Biochemist: The target is a peptidase S24/S26 domain-containing protein from Loktanella, and the binder is a 91-residue minibinder.
Target sequence: MYFGPPRQFAPSDASQEEADDQEFVKVRRYDVKLSAGPGLNGDNSAPLAPVAFRAAWMTSAGLIADKCCVLGVQGDSMLPTLSDGDLVLVDERQTTLRDRGVYAFVDVTGDARIKRLERLDDQLLIRSDNPDHAIEIRKPAEANLIRLIGKVVWSGHSWR
Starting design: MRRREREKRELLERFKRFYRKTKKELREEARKEYDEEEINAIERILKKIYKNSVLLFLIKMGSLDAEDFEKYVDEMKDYFEEMAIYLLRRR

Folding the sequences together gives this model.
């Protein structure tokens, strides 16, 4: 003999689905333009209004919001990958060159830059995705003086 | 676990004083071998590095507790001195 208690309907699940509209995390954003060409630096002022990302997306991408930041792109040397005025999400935990990733860094010239970085032997290759820009090479002494901010893991482009 | 934000701000102000002292010492040492235009070029690079160090401090203030932030500031002082030496020996 198979029978269960009468089912009761409660609206509790509808309330949780409406709360799911708040499953965003905020990432700190700074008023800094990373040079994709000749170096330019912005004023190092207080953080700007943060950027919200879906928490589920951050988790699926293996990202921790408190270990990321959002920075701006200036210049054309990373075309077509990044355009002037783009925002980039930078993962501060990724400071080891394990691939040909795009990184934000401070160069020996003092400039904050965004480029594709590759370690070849004991040298650092700084590559522009724009073929009109030449590859730059840093000798080991200079390569050791470059400060990585982190790896670019997402970018946002505003259509005009 | 997090210390007061004021303690981190005080470390940043200490770094600003360190920068001013290091810049003054660098100029005095550079006058032994370089003319004023060369010294000004070196100081422009140091100023860029300083500004980007302050940016990195703002980023790390948001992601590190006070103990780890203090260690980070000490590492940036060492880095800044290493860059100053590198720039003085570049010809």
How does the starting design sit?

Structural biologist: It lays its second and third helices against the target. On helix 2, Ile45 rests on the target's Thr109, Lys48 forms a salt bridge with Asp111, and the Asn52 side chain hydrogen-bonds to the backbone of Gly110. Further along, Leu55 sits against Tyr30 and Val32, and Ile59 against Tyr30, Cys69 and Glu92. Ser63, in the loop, meets Lys67 and Glu92, while Tyr79, Met83 and Tyr86 on helix 3 gather around Leu145. All of this, structures and binding changes alike, is computed; nothing has been measured at the bench.

Biochemist: The first round puts valine in place of Leu58, on helix 2. What happens?

Structural biologist: No real change is predicted, so the starting design remains the running best. Leu58 touches Tyr30 and hydrogen-bonds to it through its own backbone, and Val58 does both as well. Probably the smaller side chain matters little because the backbone bond doesn't depend on it.

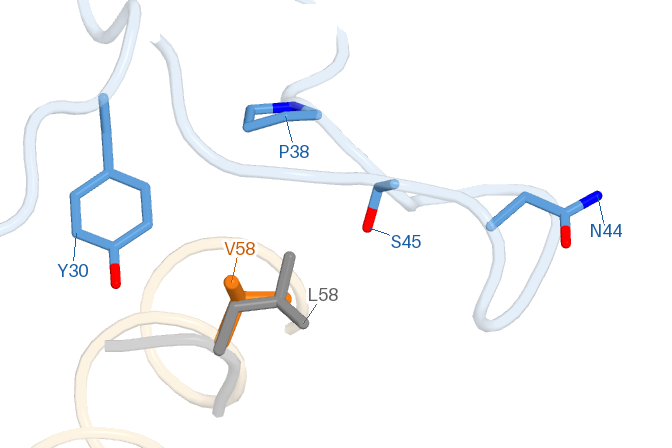
Valine in place of Leu58, with the old side chain in gray, the new one in orange and the target's Tyr30, Pro38, Asn44 and Ser45 in blue. The close-ups each come from a single predicted structure, whose polar contacts are dashed; some don't hold up in repeat predictions, and the text doesn't count them.

Biochemist: Next, two mutations on helix 2: isoleucine in place of Leu56 and leucine in place of Ile59. How do they fare?

Structural biologist: Together they bring a predicted loss, and the running best stands. Leu56 lies against the target's Ile149; Ile56 has only faint contact with Val106 and Ile149. Leu59 keeps Tyr30 and Cys69 but loses Glu92 and the backbone hydrogen bond to Arg28. All four side chains are greasy, so the likely problem is shape rather than polarity, though the pair can't tell us which swap costs more.

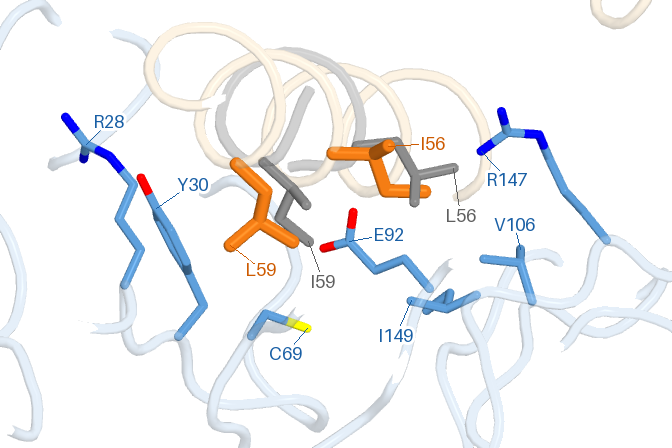
Isoleucine in place of Leu56 and leucine in place of Ile59, with the target's Arg28, Tyr30, Cys69, Glu92, Val106, Arg147 and Ile149.

Biochemist: The following round has serine in place of Lys48 and serine in place of Leu55, both on helix 2. What is the result?

Structural biologist: A large predicted loss: the model can't settle on where the binder sits, and neither mutation is kept. Lys48 pairs with Asp111 and rests on Gly110, while Leu55 covers Tyr30 and Val32. Serine is small and uncharged, so it presumably replaces neither the charge nor the greasy surface. The round doesn't separate the two effects.

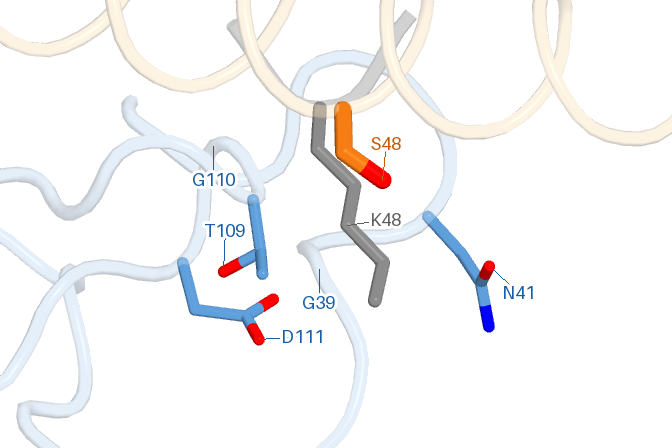
Serine in place of Lys48, with the target's Gly39, Asn41, Thr109, Gly110 and Asp111.

Biochemist: Now glutamine in place of Ile49, on helix 2, with isoleucine in place of Met83, on helix 3. Does the pair help or hurt?

Structural biologist: It is expected to help, and both mutations go into the running best. Ile49 only touches Gly110. Gln49 keeps that contact and adds side-chain hydrogen bonds to Arg147 and to the backbone of Asp107 and Val108. Ser53 also bonds to Arg147, and Leu56 and Met76 now touch it. Ile83 holds on to Leu145 but gives up Val108. A polar side chain probably suits the polar groups around position 49, yet the gain belongs to the pair.

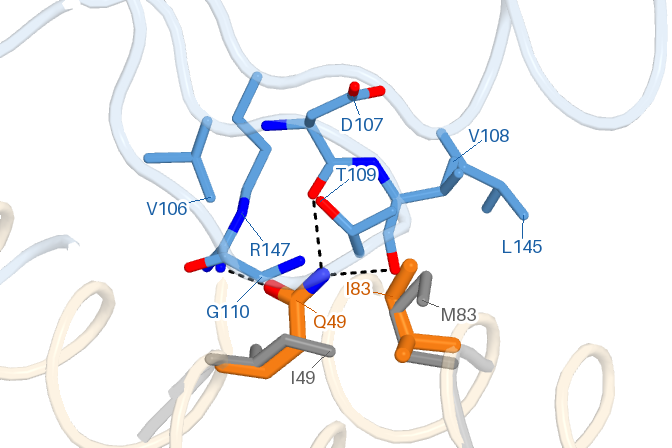
Glutamine in place of Ile49 and isoleucine in place of Met83, with the target's Val106, Asp107, Val108, Thr109, Gly110, Leu145 and Arg147.

Biochemist: On that new running best, phenylalanine replaces Leu55 and valine replaces Ser63 in the loop. What do the predictions say?

Structural biologist: A large loss is predicted, again without a trustworthy placement, so both are dropped. Leu55 fits against Tyr30 and Val32, and Ser63 hydrogen-bonds to Glu92 and, through its backbone, to Lys67. Phenylalanine may be too bulky for its spot, and valine's side chain can't hydrogen-bond at all. With no reliable pose, the blame can't be divided.

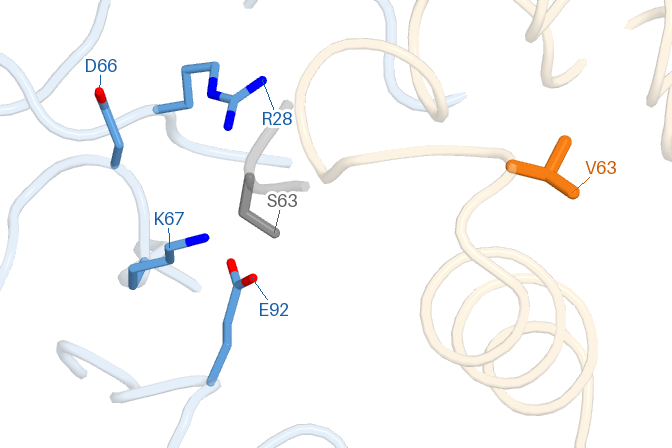
Valine in place of Ser63, laid onto the earlier design's pose, with the target's Arg28, Asp66, Lys67 and Glu92.

Biochemist: A single mutation next: histidine in place of Lys48. Is it expected to help?

Structural biologist: No, it is expected to hurt badly, and Lys48 stays. On paper His48 looks busy: it touches Pro38, Gly110 and Asp111 and hydrogen-bonds to Asp111 and the backbone of Gly110. But the salt bridge is gone, and so are the contacts that Gln49, Ser53 and Leu56 make with Arg147. Histidine is mostly uncharged at neutral pH, so a likely reason is that Asp111 wants a full positive charge.

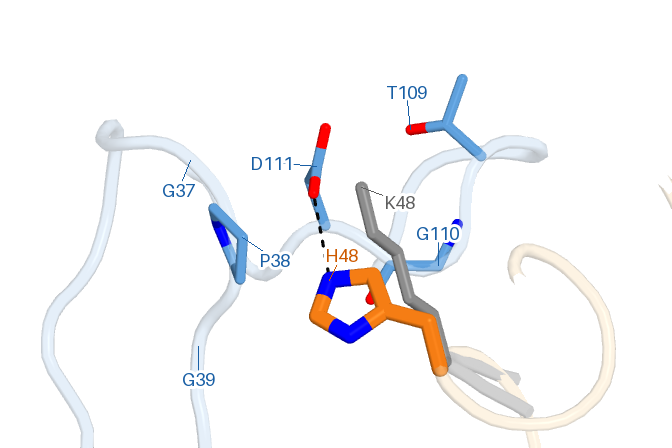
Histidine in place of Lys48, with the target's Gly37, Pro38, Gly39, Thr109, Gly110 and Asp111.

Biochemist: Then aspartate in place of Ser63 and valine in place of Tyr86, on helix 3. Where does that land?

Structural biologist: Level with the running best, which therefore stays as it is. Asp63 loses the serine's contacts with Lys67 and Glu92. Val86 gives up Tyr86's hydrogen bond to Glu142 but still touches Leu145 and adds Ala141. Meanwhile Arg90 of the binder forms a salt bridge with Glu142, which may offset some of what is lost.

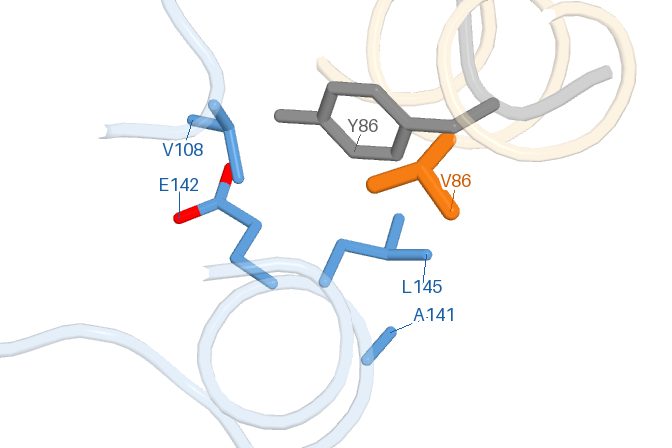
Valine in place of Tyr86, with the target's Val108, Ala141, Glu142 and Leu145.

Biochemist: Glutamate in place of Ser63, on its own, is the next mutation. What is predicted?

Structural biologist: A loss, so Ser63 is kept. Glu63 gains a salt bridge with Arg28 and still touches Lys67, but the hydrogen bonds to Lys67 and Glu92 disappear, as does Leu58's backbone bond to Tyr30. The contacts don't fully explain the result, since aspartate gives up the same serine bonds and comes out level, albeit alongside the Tyr86 change.

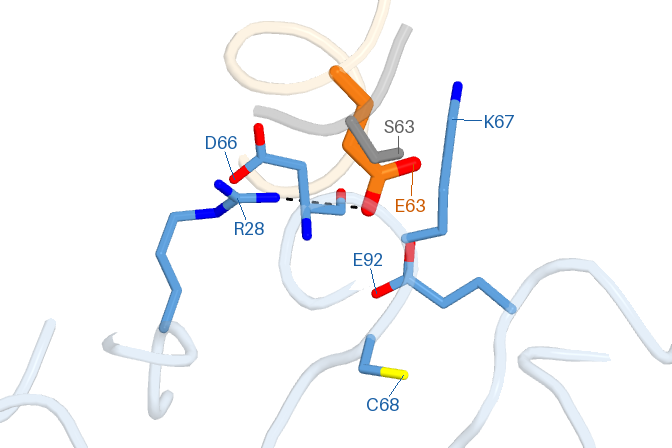
Glutamate in place of Ser63, with the target's Arg28, Asp66, Lys67, Cys68 and Glu92.

Biochemist: Two together again: threonine in place of Ile59 and valine in place of Ser63. How does this round turn out?

Structural biologist: With a large predicted loss and no dependable pose; neither is carried forward. Ile59 rests on Tyr30, Cys69 and Glu92, and Ser63 supplies hydrogen bonds to Lys67 and Glu92. The pair makes the first position more polar and the second greasier, which is plausibly the wrong way round for both. Their separate shares remain unknown.

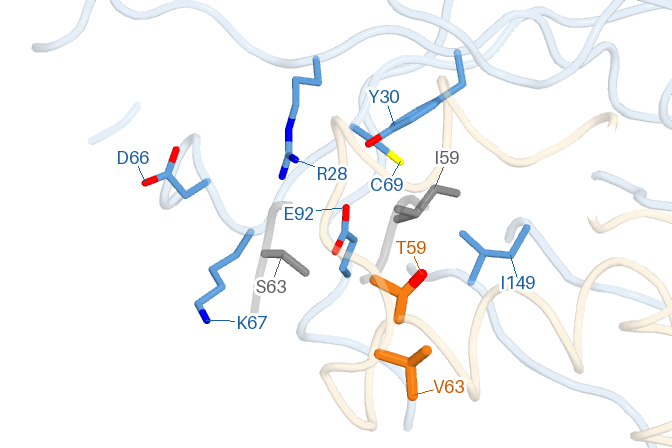
Threonine in place of Ile59 and valine in place of Ser63, laid onto the earlier design's pose, with the target's Arg28, Tyr30, Asp66, Lys67, Cys69, Glu92 and Ile149.

Biochemist: Back on helix 2, lysine replaces Asn52 and tyrosine replaces Leu55. What follows?

Structural biologist: Another large predicted loss, and the whole binder shifts on the target; the running best is unchanged. Asn52 hydrogen-bonds to the backbone of Gly110, whereas Lys52 reaches the backbone of Val32 instead. Tyr55 keeps Tyr30 but swaps Val32 for Asp31 and Ala36. Leu56 loses Arg147 and Ile149, and Lys60 ends up near Arg28, another positive charge. Larger side chains at both positions probably don't fit the original pose, though either one could be driving the shift.

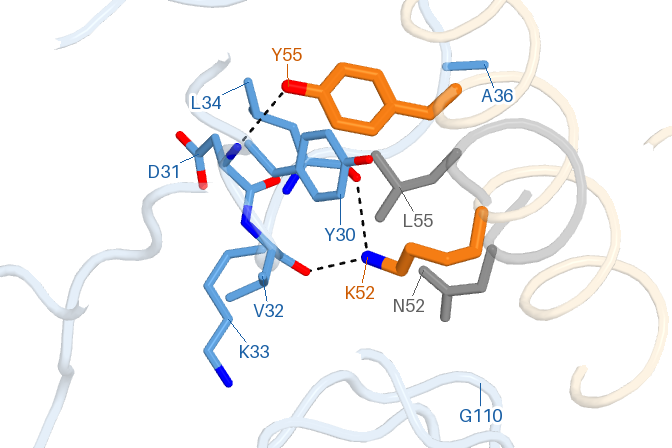
Lysine in place of Asn52 and tyrosine in place of Leu55, with the target's Tyr30, Asp31, Val32, Lys33, Leu34, Ala36 and Gly110.

Biochemist: At the start of helix 2's contact surface, threonine goes in place of Ile45, alone. What does it do?

Structural biologist: It brings a predicted gain and joins the running best. The listed contact is the same before and after: residue 45 rests on the target's Thr109. The contacts therefore don't explain the improvement, although a more polar side chain may simply be a better match for a threonine.

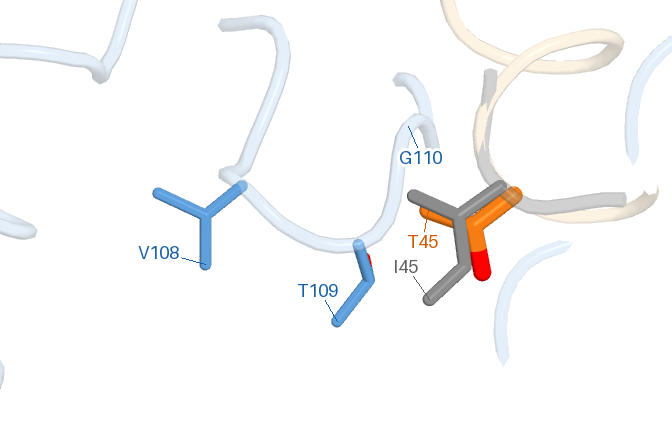
Threonine in place of Ile45, with the target's Val108, Thr109 and Gly110.

Biochemist: Next come phenylalanine in place of Tyr34, in a loop, and asparagine in place of Leu58. Do they help?

Structural biologist: Yes, a gain is predicted, and both are kept. Residue 34 has no lasting contact with the target in either form. Asn58 hydrogen-bonds through its backbone to Arg28 as well as Tyr30, where Leu58 reaches only Tyr30. Leu56 picks up Val106 and Ile59 picks up Ile149, while Ser63 loses its bonds to Lys67 and Glu92. A polar residue evidently can be accommodated at 58, but the pair shares the credit.

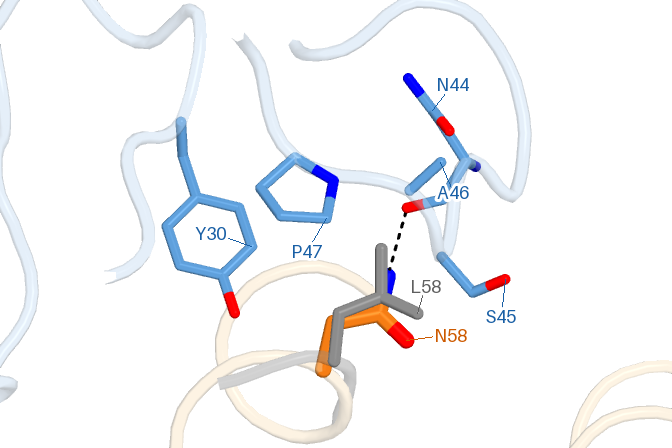
Asparagine in place of Leu58, with the target's Tyr30, Asn44, Ser45, Ala46 and Pro47.

Biochemist: On this updated running best, threonine replaces Ile59 and isoleucine replaces Leu64, in the loop. What is the outcome?

Structural biologist: It is expected to hurt a great deal, so neither stays. Ile59 touches Tyr30, Cys69, Glu92 and Ile149 and hydrogen-bonds through its backbone to Arg28; Thr59 keeps only Tyr30. Leu64 meets Asp66, partly through a backbone hydrogen bond, and Ile64 loses it. Threonine's smaller greasy surface is a likely factor, but position 64 changes too.

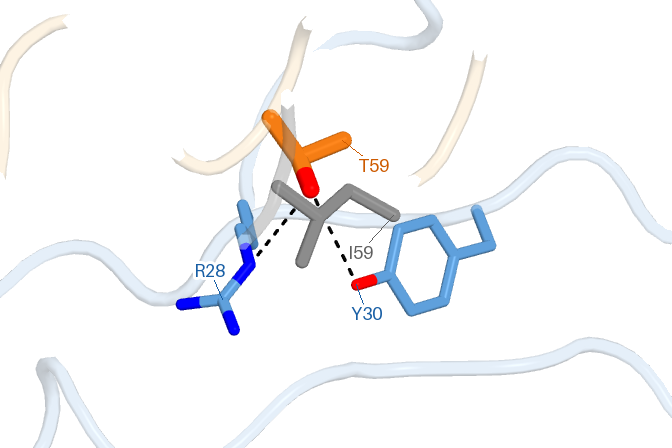
Threonine in place of Ile59, with the old binder laid onto the new pose and the target's Arg28 and Tyr30.

Biochemist: Now glutamate in place of Lys60, near the end of helix 2, plus methionine in place of Leu64. How does it compare?

Structural biologist: A predicted loss, and the running best holds. The Lys60 side chain hydrogen-bonds to the backbone of Glu92 and Ile149; Glu60 makes no lasting contact, and Met64 loses Asp66. Putting a negative charge beside the target's Glu92 is probably unfavorable, though the methionine may contribute.

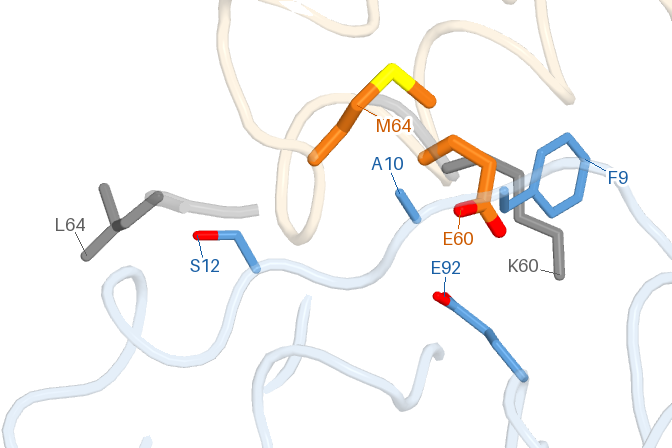
Glutamate in place of Lys60 and methionine in place of Leu64, with the old binder laid onto the new pose and the target's Phe9, Ala10, Ser12 and Glu92.

Biochemist: And valine in place of Tyr50 with histidine in place of Asn52, both on helix 2?

Structural biologist: A large loss is predicted, and both are set aside. Oddly, His52 retains Val106 and the bond to Gly110's backbone, and adds Asp111 and Ala112. Residue 50 doesn't touch the target before or after. Ile59 does lose its backbone bond to Arg28 and its contact with Ile149, but Lys60 and Ser63 gain bonds, so the contacts don't account for so large a drop.

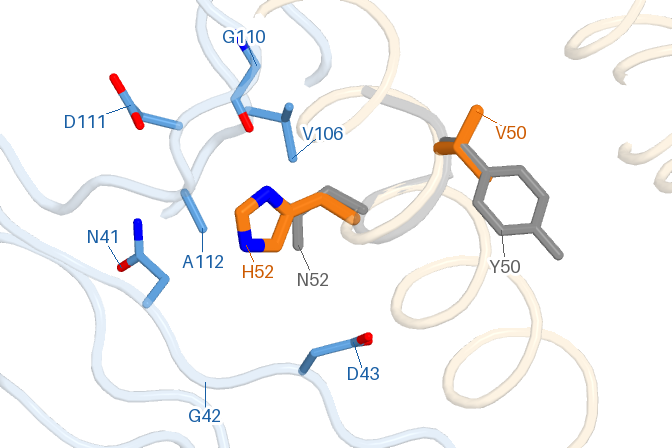
Valine in place of Tyr50 and histidine in place of Asn52, with the target's Asn41, Gly42, Asp43, Val106, Gly110, Asp111 and Ala112.

Biochemist: So which design finishes as the overall best?

Structural biologist: The one carrying Phe34, Thr45, Gln49, Asn58 and Ile83, with a large predicted gain over the starting design.
Final design: MRRREREKRELLERFKRFYRKTKKELREEARKEFDEEEINAIERTLKKQYKNSVLLFNIKMGSLDAEDFEKYVDEMKDYFEEIAIYLLRRR

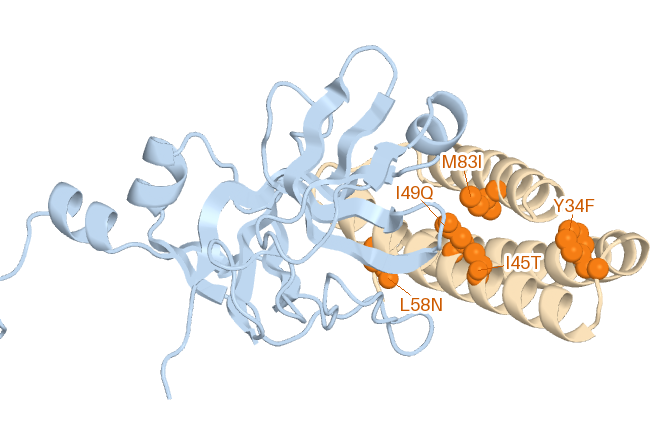
The whole final complex, with the target in pale blue, the binder in pale orange and the side chains that differ from the start as orange spheres.

Biochemist: What does this target want from a binder, then?

Structural biologist: The predictions favor a helix that matches the target's patches one by one. Position 48 wants lysine facing Asp111: histidine alone is predicted to cost a lot, and serine fares just as badly in a pair. Position 55 favors leucine against Tyr30 and Val32, since serine, phenylalanine and tyrosine all sit in heavily losing pairs. Position 59 favors isoleucine, with leucine and threonine both in losing pairs.

Biochemist: And the polar positions?

Structural biologist: Gln49 suits Arg147 and the nearby backbone, though it arrives together with Ile83. Thr45 is expected to help by itself. Asn52 looks worth keeping for Gly110, as lysine and histidine both appear in losing pairs. Position 58 is forgiving, because its backbone makes the contact: valine changes nothing, and asparagine belongs to a winning pair. Ser63 is best left alone: glutamate hurts by itself, valine appears in two badly losing pairs, and aspartate merely breaks even in company.

Biochemist: What should a designer avoid?

Structural biologist: Losing the positive charge opposite Asp111, putting a negative one at position 60 near Glu92, and placing bulky rings or small polar groups at 55. Leu56 and Leu64 also seem better untouched, though their replacements were only tried in pairs. And a longer contact list is no guarantee: His48 and His52 both gain contacts, yet their rounds are predicted to lose heavily.